A nanobody against a Deinococcus CopG family transcriptional regulator

The starting design is a nanobody that rests its CDR2 and CDR3 loops on a mostly helical surface of a CopG family transcriptional regulator from Deinococcus. All structures and effects on binding described here are computed, not measured.

Target sequence: MTQVKFGRHLHEKPPFEINDLTFSGLPLSLAEERRLATSGEGETEADLMNAVLDALAEVLNARAQGRHVDAGWLTENLAPADVEGILDYLRTGTAS

Starting nanobody: QVQLQESGGGLVQAGGSLRLSCAAAGRTSRINSVGWFRQAPGKEREFVGTMLLAVGATYYADSVKGRFIISRDNAKNTVYLQMNSLKPEDTAVYYCAADSRMRIRTDEYDYWGQGTQVTVSS

The predicted pose of the binder on its target:
Amino acid sequence: MTQVKFGRHLHEKPPFEINDLTFSGLPLSLAEERRLATSGEGETEADLMNAVLDALAEVLNARAQGRHVDAGWLTENLAPADVEGILDYLRTGTAS
Amino acid sequence: QVQLQESGGGLVQAGGSLRLSCAAAGRTSRINSVGWFRQAPGKEREFVGTMLLAVGATYYADSVKGRFIISRDNAKNTVYLQMNSLKPEDTAVYYCAADSRMRIRTDEYDYWGQGTQVTVSS
């Protein structure tokens, strides 16, 4: 007899690192997905990008095992491909 | 390395709707943003909207907010532009663009489609 279970904690992946900072592999919640999808208020490209990075920092800081990060740190420490890679890692399946 | 193909353009009466498609082929796994731009004859190309694929956020020019909706189908590597309540001033060639970086309003995208004509008659 097979018991079917749900819950994002059941899918937690190993911790991951961004440079020398460690973050838990707890998958994104639906609330976090919504926060990311509704990010980006501002008039300039830079303001809009910072708003997106603020949302990403919130997601990462919820998982931080050490110090927290901010948009400035993410700008200096992530390549564009890293954003997709981190979010894919934190997703339990195809996002669509 | 990425090829973009728009489709779905055509002639439509004012108040009508069209859905444009932007199909991507090639090395699409590293695309992080897809933007829509348009250019009417004699005018500069203008921003219409963009989607940041990783985060899922969408952004729109003020002139199209509430009327145009960007969505995607990851299984088909396709992004859509649903255009509702069309006006004659929406008449233009519409282009999709893609970039490995997060681009929002800037037109500094690496990859561009050929464009599809949208004509809105009064």

Numbering runs sequentially along each chain, without an antibody scheme. In CDR2, binder Leu52, Val55, Ala57 and Tyr59 cover target Leu36, Ala37, Leu48 and Val52. In CDR3, binder Met102 meets target Met49 and Val83, while the backbone of binder residues 104 to 106 hydrogen-bonds to target Glu45. Each step modifies the best design so far, called the template.

1. What do p.Ser29Asn in CDR1 and p.Tyr59Glu in CDR2 do together? They give a large predicted loss, with no reliable binding pose. Ser29 only grazes target Glu84, whereas Tyr59 lies against target Leu48 and hydrogen-bonds to the target's Ser39 backbone. Trading that ring for a charge is the likelier cause, though neither substitution is isolated.

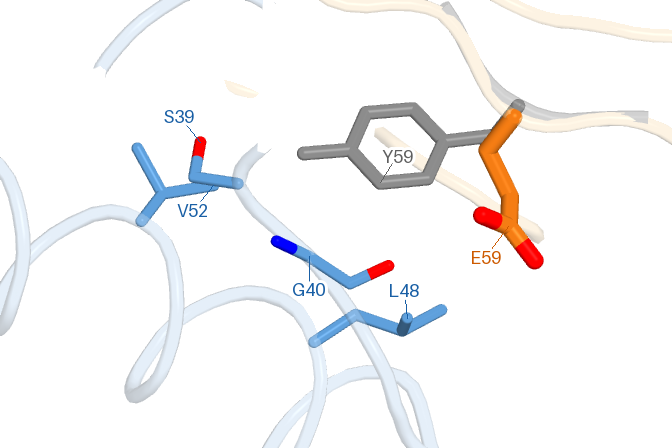
Binder p.Tyr59Glu overlaid on the template's pose, with the old side chain gray, the new one orange, and target Ser39, Gly40, Leu48 and Val52 blue. Only one of the repeated predictions is pictured each time, with dashes for its possible hydrogen bonds; the text goes by what most predictions agree on, which may be fewer bonds.

2. How does p.Ile104Val in CDR3 fare? It is predicted to impair binding. Ile104 nestles against target Glu45, Leu48 and Met49. Valine, one carbon smaller, may fill that space less well, although its placement is uncertain.

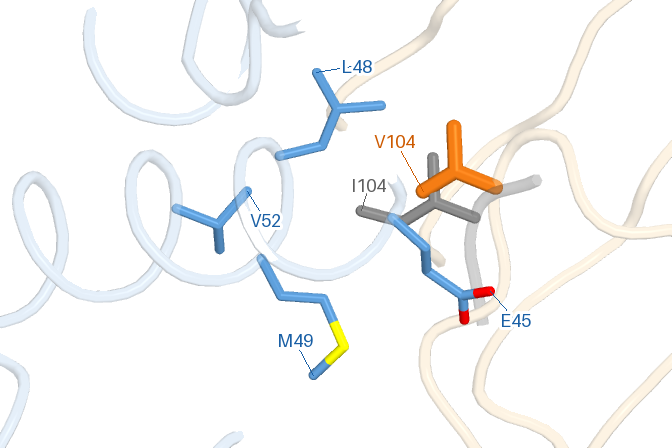
Binder p.Ile104Val with target Glu45, Leu48, Met49 and Val52.

3. What follows from p.Arg101Leu in CDR3? Predicted binding is essentially unchanged, and the template stays. Both side chains rest on target Pro80, suggesting that this contact needs no positive charge.

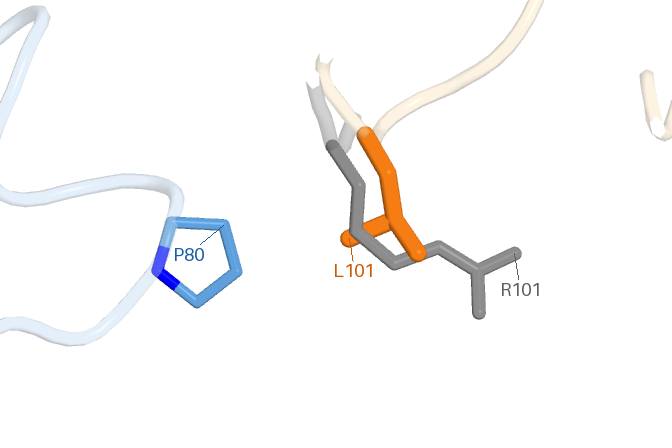
Binder p.Arg101Leu beside target Pro80.

4. What does p.Tyr59Phe do in CDR2? It brings a predicted gain and enters the template. Removing the hydroxyl gives up the hydrogen bond to target Ser39, but the ring keeps target Leu48 and adds Val52. A wholly nonpolar ring appears to suit this hydrophobic patch better.

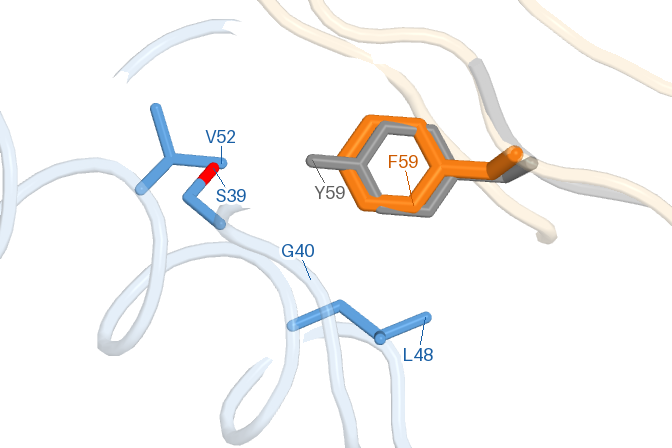
Binder p.Tyr59Phe with target Ser39, Gly40, Leu48 and Val52.

5. What is the effect of p.Arg105Tyr in CDR3? The predicted loss is large. Arg105 leans on target Leu48 while its backbone bonds to target Glu45. The variant has no dependable pose; a rigid ring may not fit where the flexible arginine does.

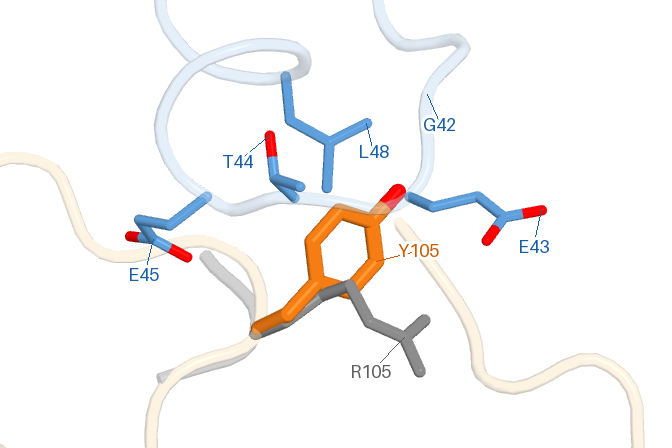
Binder p.Arg105Tyr overlaid on the template's pose, with target Gly42, Glu43, Thr44, Glu45 and Leu48.

6. What happens with p.Leu53Lys in CDR2 plus p.Arg103Thr in CDR3? The pair is predicted to impair binding severely. Binder Leu53 has no consistent target contact and Arg103 merely brushes target Glu45. The variant cannot be placed reliably, and the contacts do not explain why.

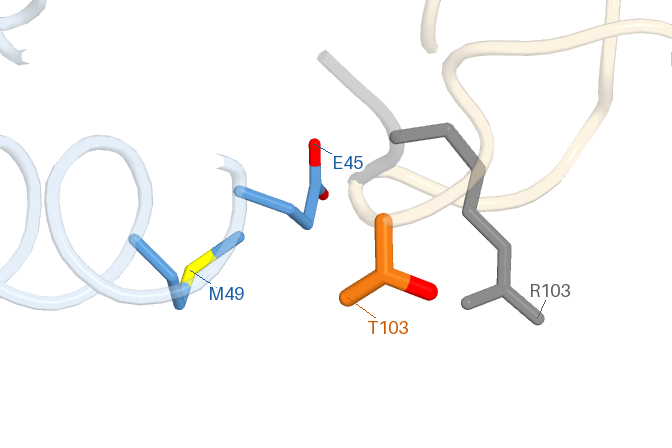
Binder p.Arg103Thr with target Glu45 and Met49.

7. How do p.Ala54Glu in CDR2 and p.Arg101Tyr in CDR3 fare? A large predicted loss follows, leaving the pose unresolved. Ala54 sits against target Glu84 and bonds through its backbone to target Arg91, while Arg101 now only skims target Pro80. A new carboxylate beside Glu84 could be repelled, but the tyrosine may also contribute.

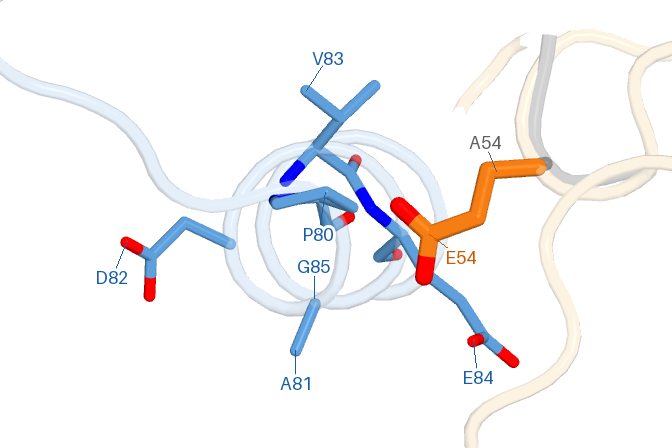
Binder p.Ala54Glu overlaid on the template's pose, with target Pro80 through Gly85.

8. What comes of p.Asp107Gly in CDR3? It is predicted to be roughly neutral and is not kept. Neither residue steadily contacts the target, which probably explains the indifference.

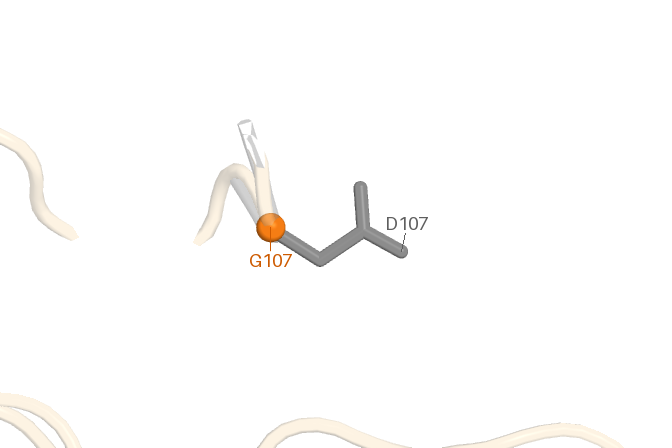
Binder p.Asp107Gly, with no target residue near enough to draw.

9. How does p.Phe59Leu in CDR2 compare with the template? It is predicted to impair binding greatly, and no trustworthy pose emerges. Phe59 spans target Leu48 and Val52. Leucine is also hydrophobic, so the ring's reach or flat shape seems to matter.

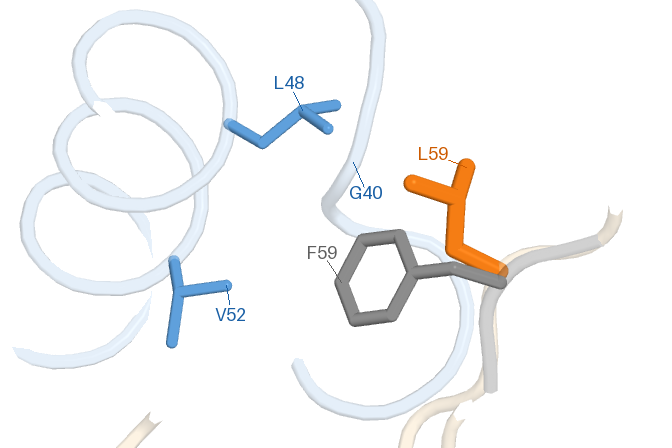
Binder p.Phe59Leu overlaid on the template's pose, with target Gly40, Leu48 and Val52.

10. What about p.Phe59Thr? This too is a large predicted loss, with uncertain placement. Short, branched threonine probably cannot cover target Leu48 and Val52 as the ring does.

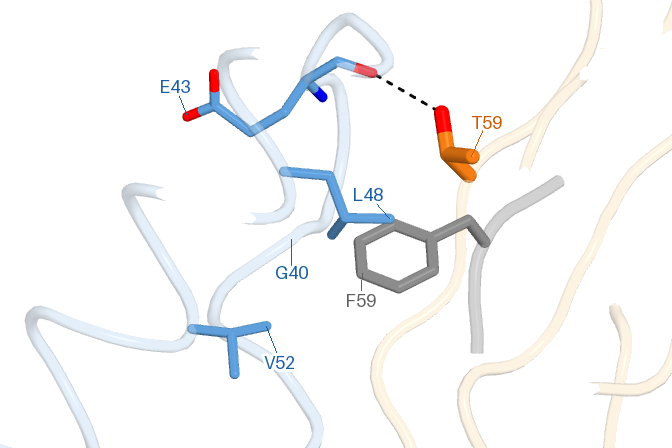
Binder p.Phe59Thr with target Gly40, Glu43, Leu48 and Val52.

11. What does p.Phe59Ser yield? The predicted loss is again large, and the pose unsettled. Small, polar serine would presumably leave target Leu48 and Val52 less well covered.

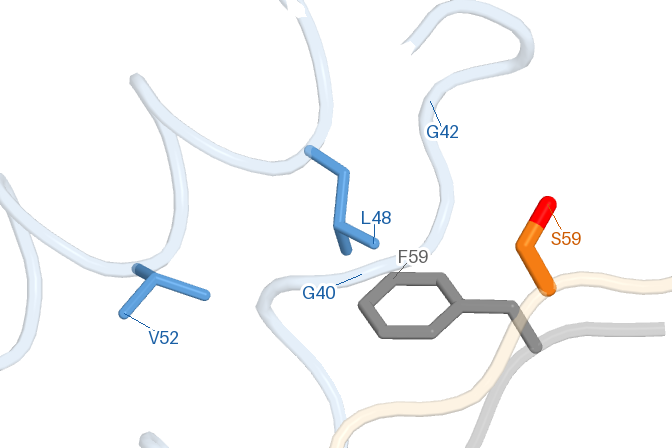
Binder p.Phe59Ser with target Gly40, Gly42, Leu48 and Val52.

12. What results from p.Ala57Leu in CDR2 with p.Ile104Asn in CDR3? Together they are predicted to impair binding sharply, without a credible pose. Leucine may crowd target Ala37, where Ala57 rests, and asparagine would put a polar amide where Ile104 meets target Leu48 and Met49. Either could be responsible.

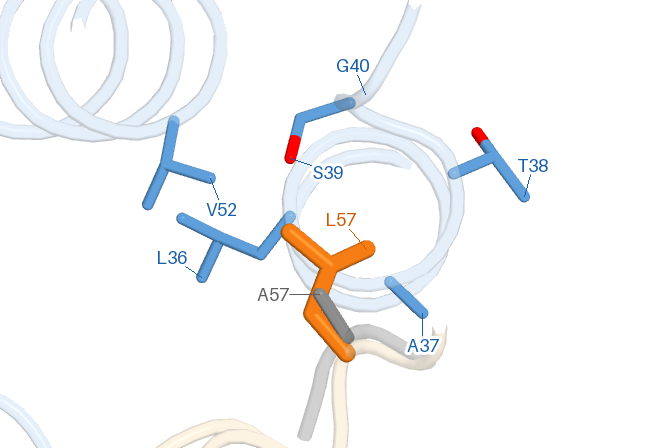
Binder p.Ala57Leu overlaid on the template's pose, with target Leu36 through Gly40 and Val52.

13. How do p.Gly56Lys and p.Ala57Tyr in CDR2 perform? They produce a large predicted loss. In the template, Gly56 lightly touches target Ala37 and Ala57 sits against it. Tyrosine may be too bulky there, but the new pose is uncertain and lysine's share unknown.

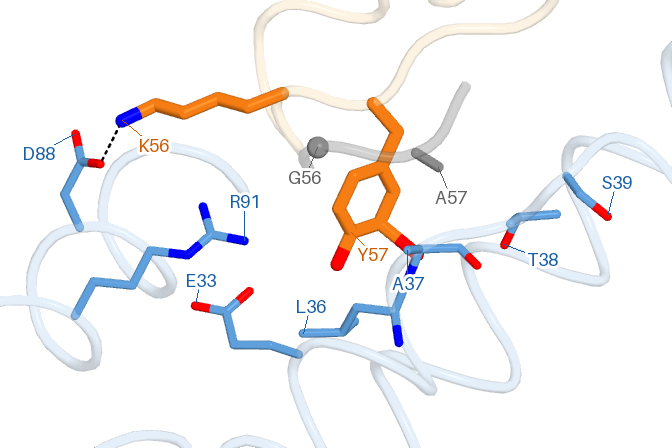
Binder p.Gly56Lys and p.Ala57Tyr with target residues including Glu33, Leu36, Ala37, Asp88 and Arg91.

14. What does p.Leu52Ser do in CDR2? It is predicted to impair binding heavily. Binder Leu52 makes a hydrophobic contact with target Val52, which serine is probably too short and polar to preserve. No reliable pose remains.

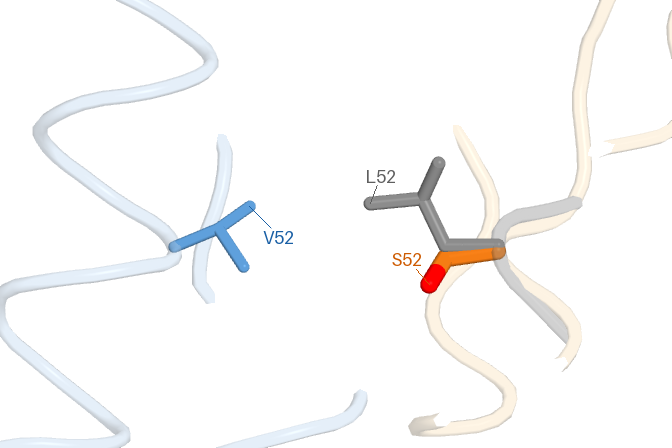
Binder p.Leu52Ser overlaid on the template's pose, with target Val52.

15. What follows from p.Arg103Gln and p.Ile104Leu in CDR3? The result is a large predicted loss, with no clear pose. Arg103 hardly reaches target Glu45, whereas Ile104 fits against target Glu45, Leu48 and Met49. Leucine's different branching may spoil that fit, though glutamine's effect cannot be separated.

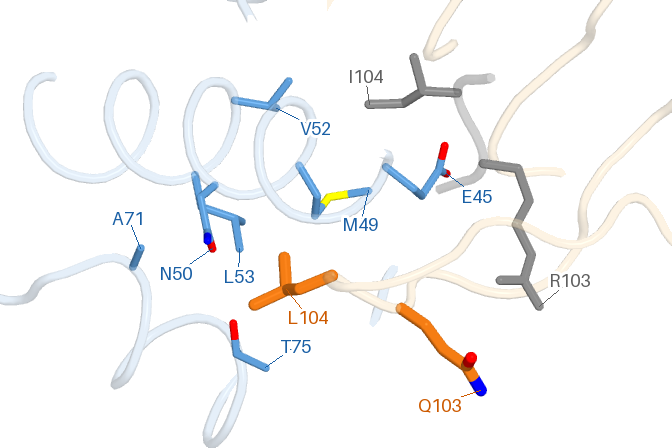
Binder p.Arg103Gln and p.Ile104Leu overlaid on the template's pose, with target residues including Glu45, Met49, Val52 and Leu53.

16. How does p.Thr58Pro in CDR2 fare? It gives a predicted loss. Both residues only graze target Ala37, so contacts offer no explanation. Proline might strain the backbone between binder Ala57 and Phe59.

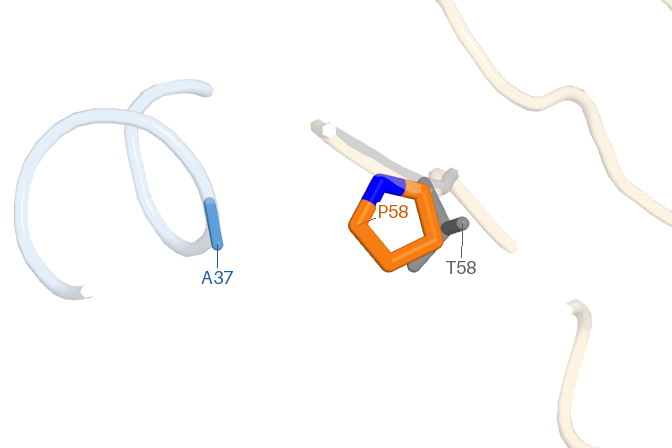
Binder p.Thr58Pro beside target Ala37.

17. What does p.Ile104Val do now that the template carries Phe59? Here the predicted loss is large, and placement is again doubtful. As in step 2, valine probably falls short of isoleucine's fit against target Glu45, Leu48 and Met49.

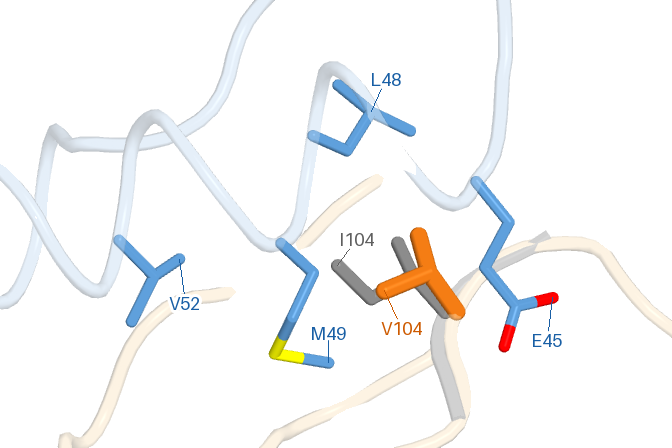
Binder p.Ile104Val with target Glu45, Leu48, Met49 and Val52.

18. What happens with p.Gly56Arg in CDR2 plus p.Ser100Leu in CDR3? They give a large predicted gain and join the template. Gly56 only brushes target Ala37, whereas Arg56 lies against target Arg91. Arginines can stack, so added contact may outweigh the closeness of like charges. Leu100, like serine before it, just skims target Pro80, and binder Ile104 stops packing against target Glu45 but keeps its backbone bond. Neither substitution can be credited alone.

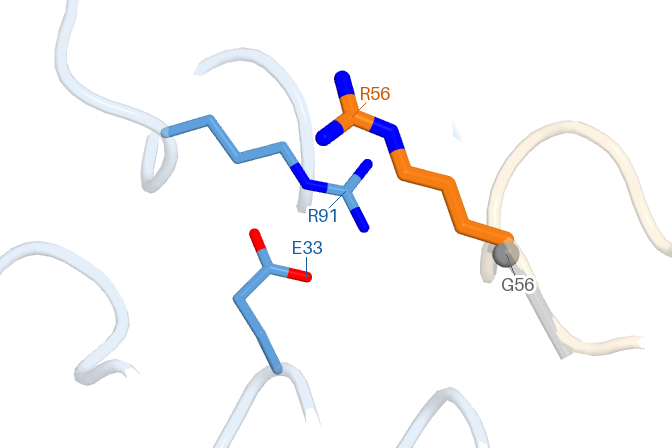
Binder p.Gly56Arg with target Glu33 and Arg91.

The best design carries p.Gly56Arg, p.Tyr59Phe and p.Ser100Leu. It shows a large predicted gain over the start, with moderate confidence in its modelled interface.

Final nanobody: QVQLQESGGGLVQAGGSLRLSCAAAGRTSRINSVGWFRQAPGKEREFVGTMLLAVRATFYADSVKGRFIISRDNAKNTVYLQMNSLKPEDTAVYYCAADLRMRIRTDEYDYWGQGTQVTVSS

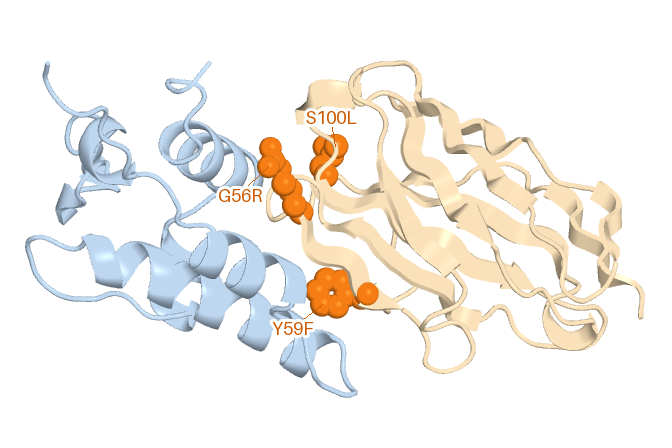
The whole final complex, with the target pale blue, the binder pale orange and side chains that differ from the start as orange spheres.

The predictions favor a binder that covers target Leu36, Leu48, Met49 and Val52 with closely fitting hydrophobic side chains. That means phenylalanine at binder position 59, leucine at 52 and isoleucine at 104, supported by Val55 and Met102, which are not varied here. The favored pose keeps backbone hydrogen bonds from binder residues 104 to 106 to target Glu45, and from binder Ala54 to target Arg91. Binder Arg56 and Leu100 are favored as a pair. The predictions disfavor smaller, nonaromatic residues at 59, serine at 52, tyrosine at 105 and even valine at 104. They also lean toward keeping alanine at 54 and 57, although that evidence comes only from paired substitutions.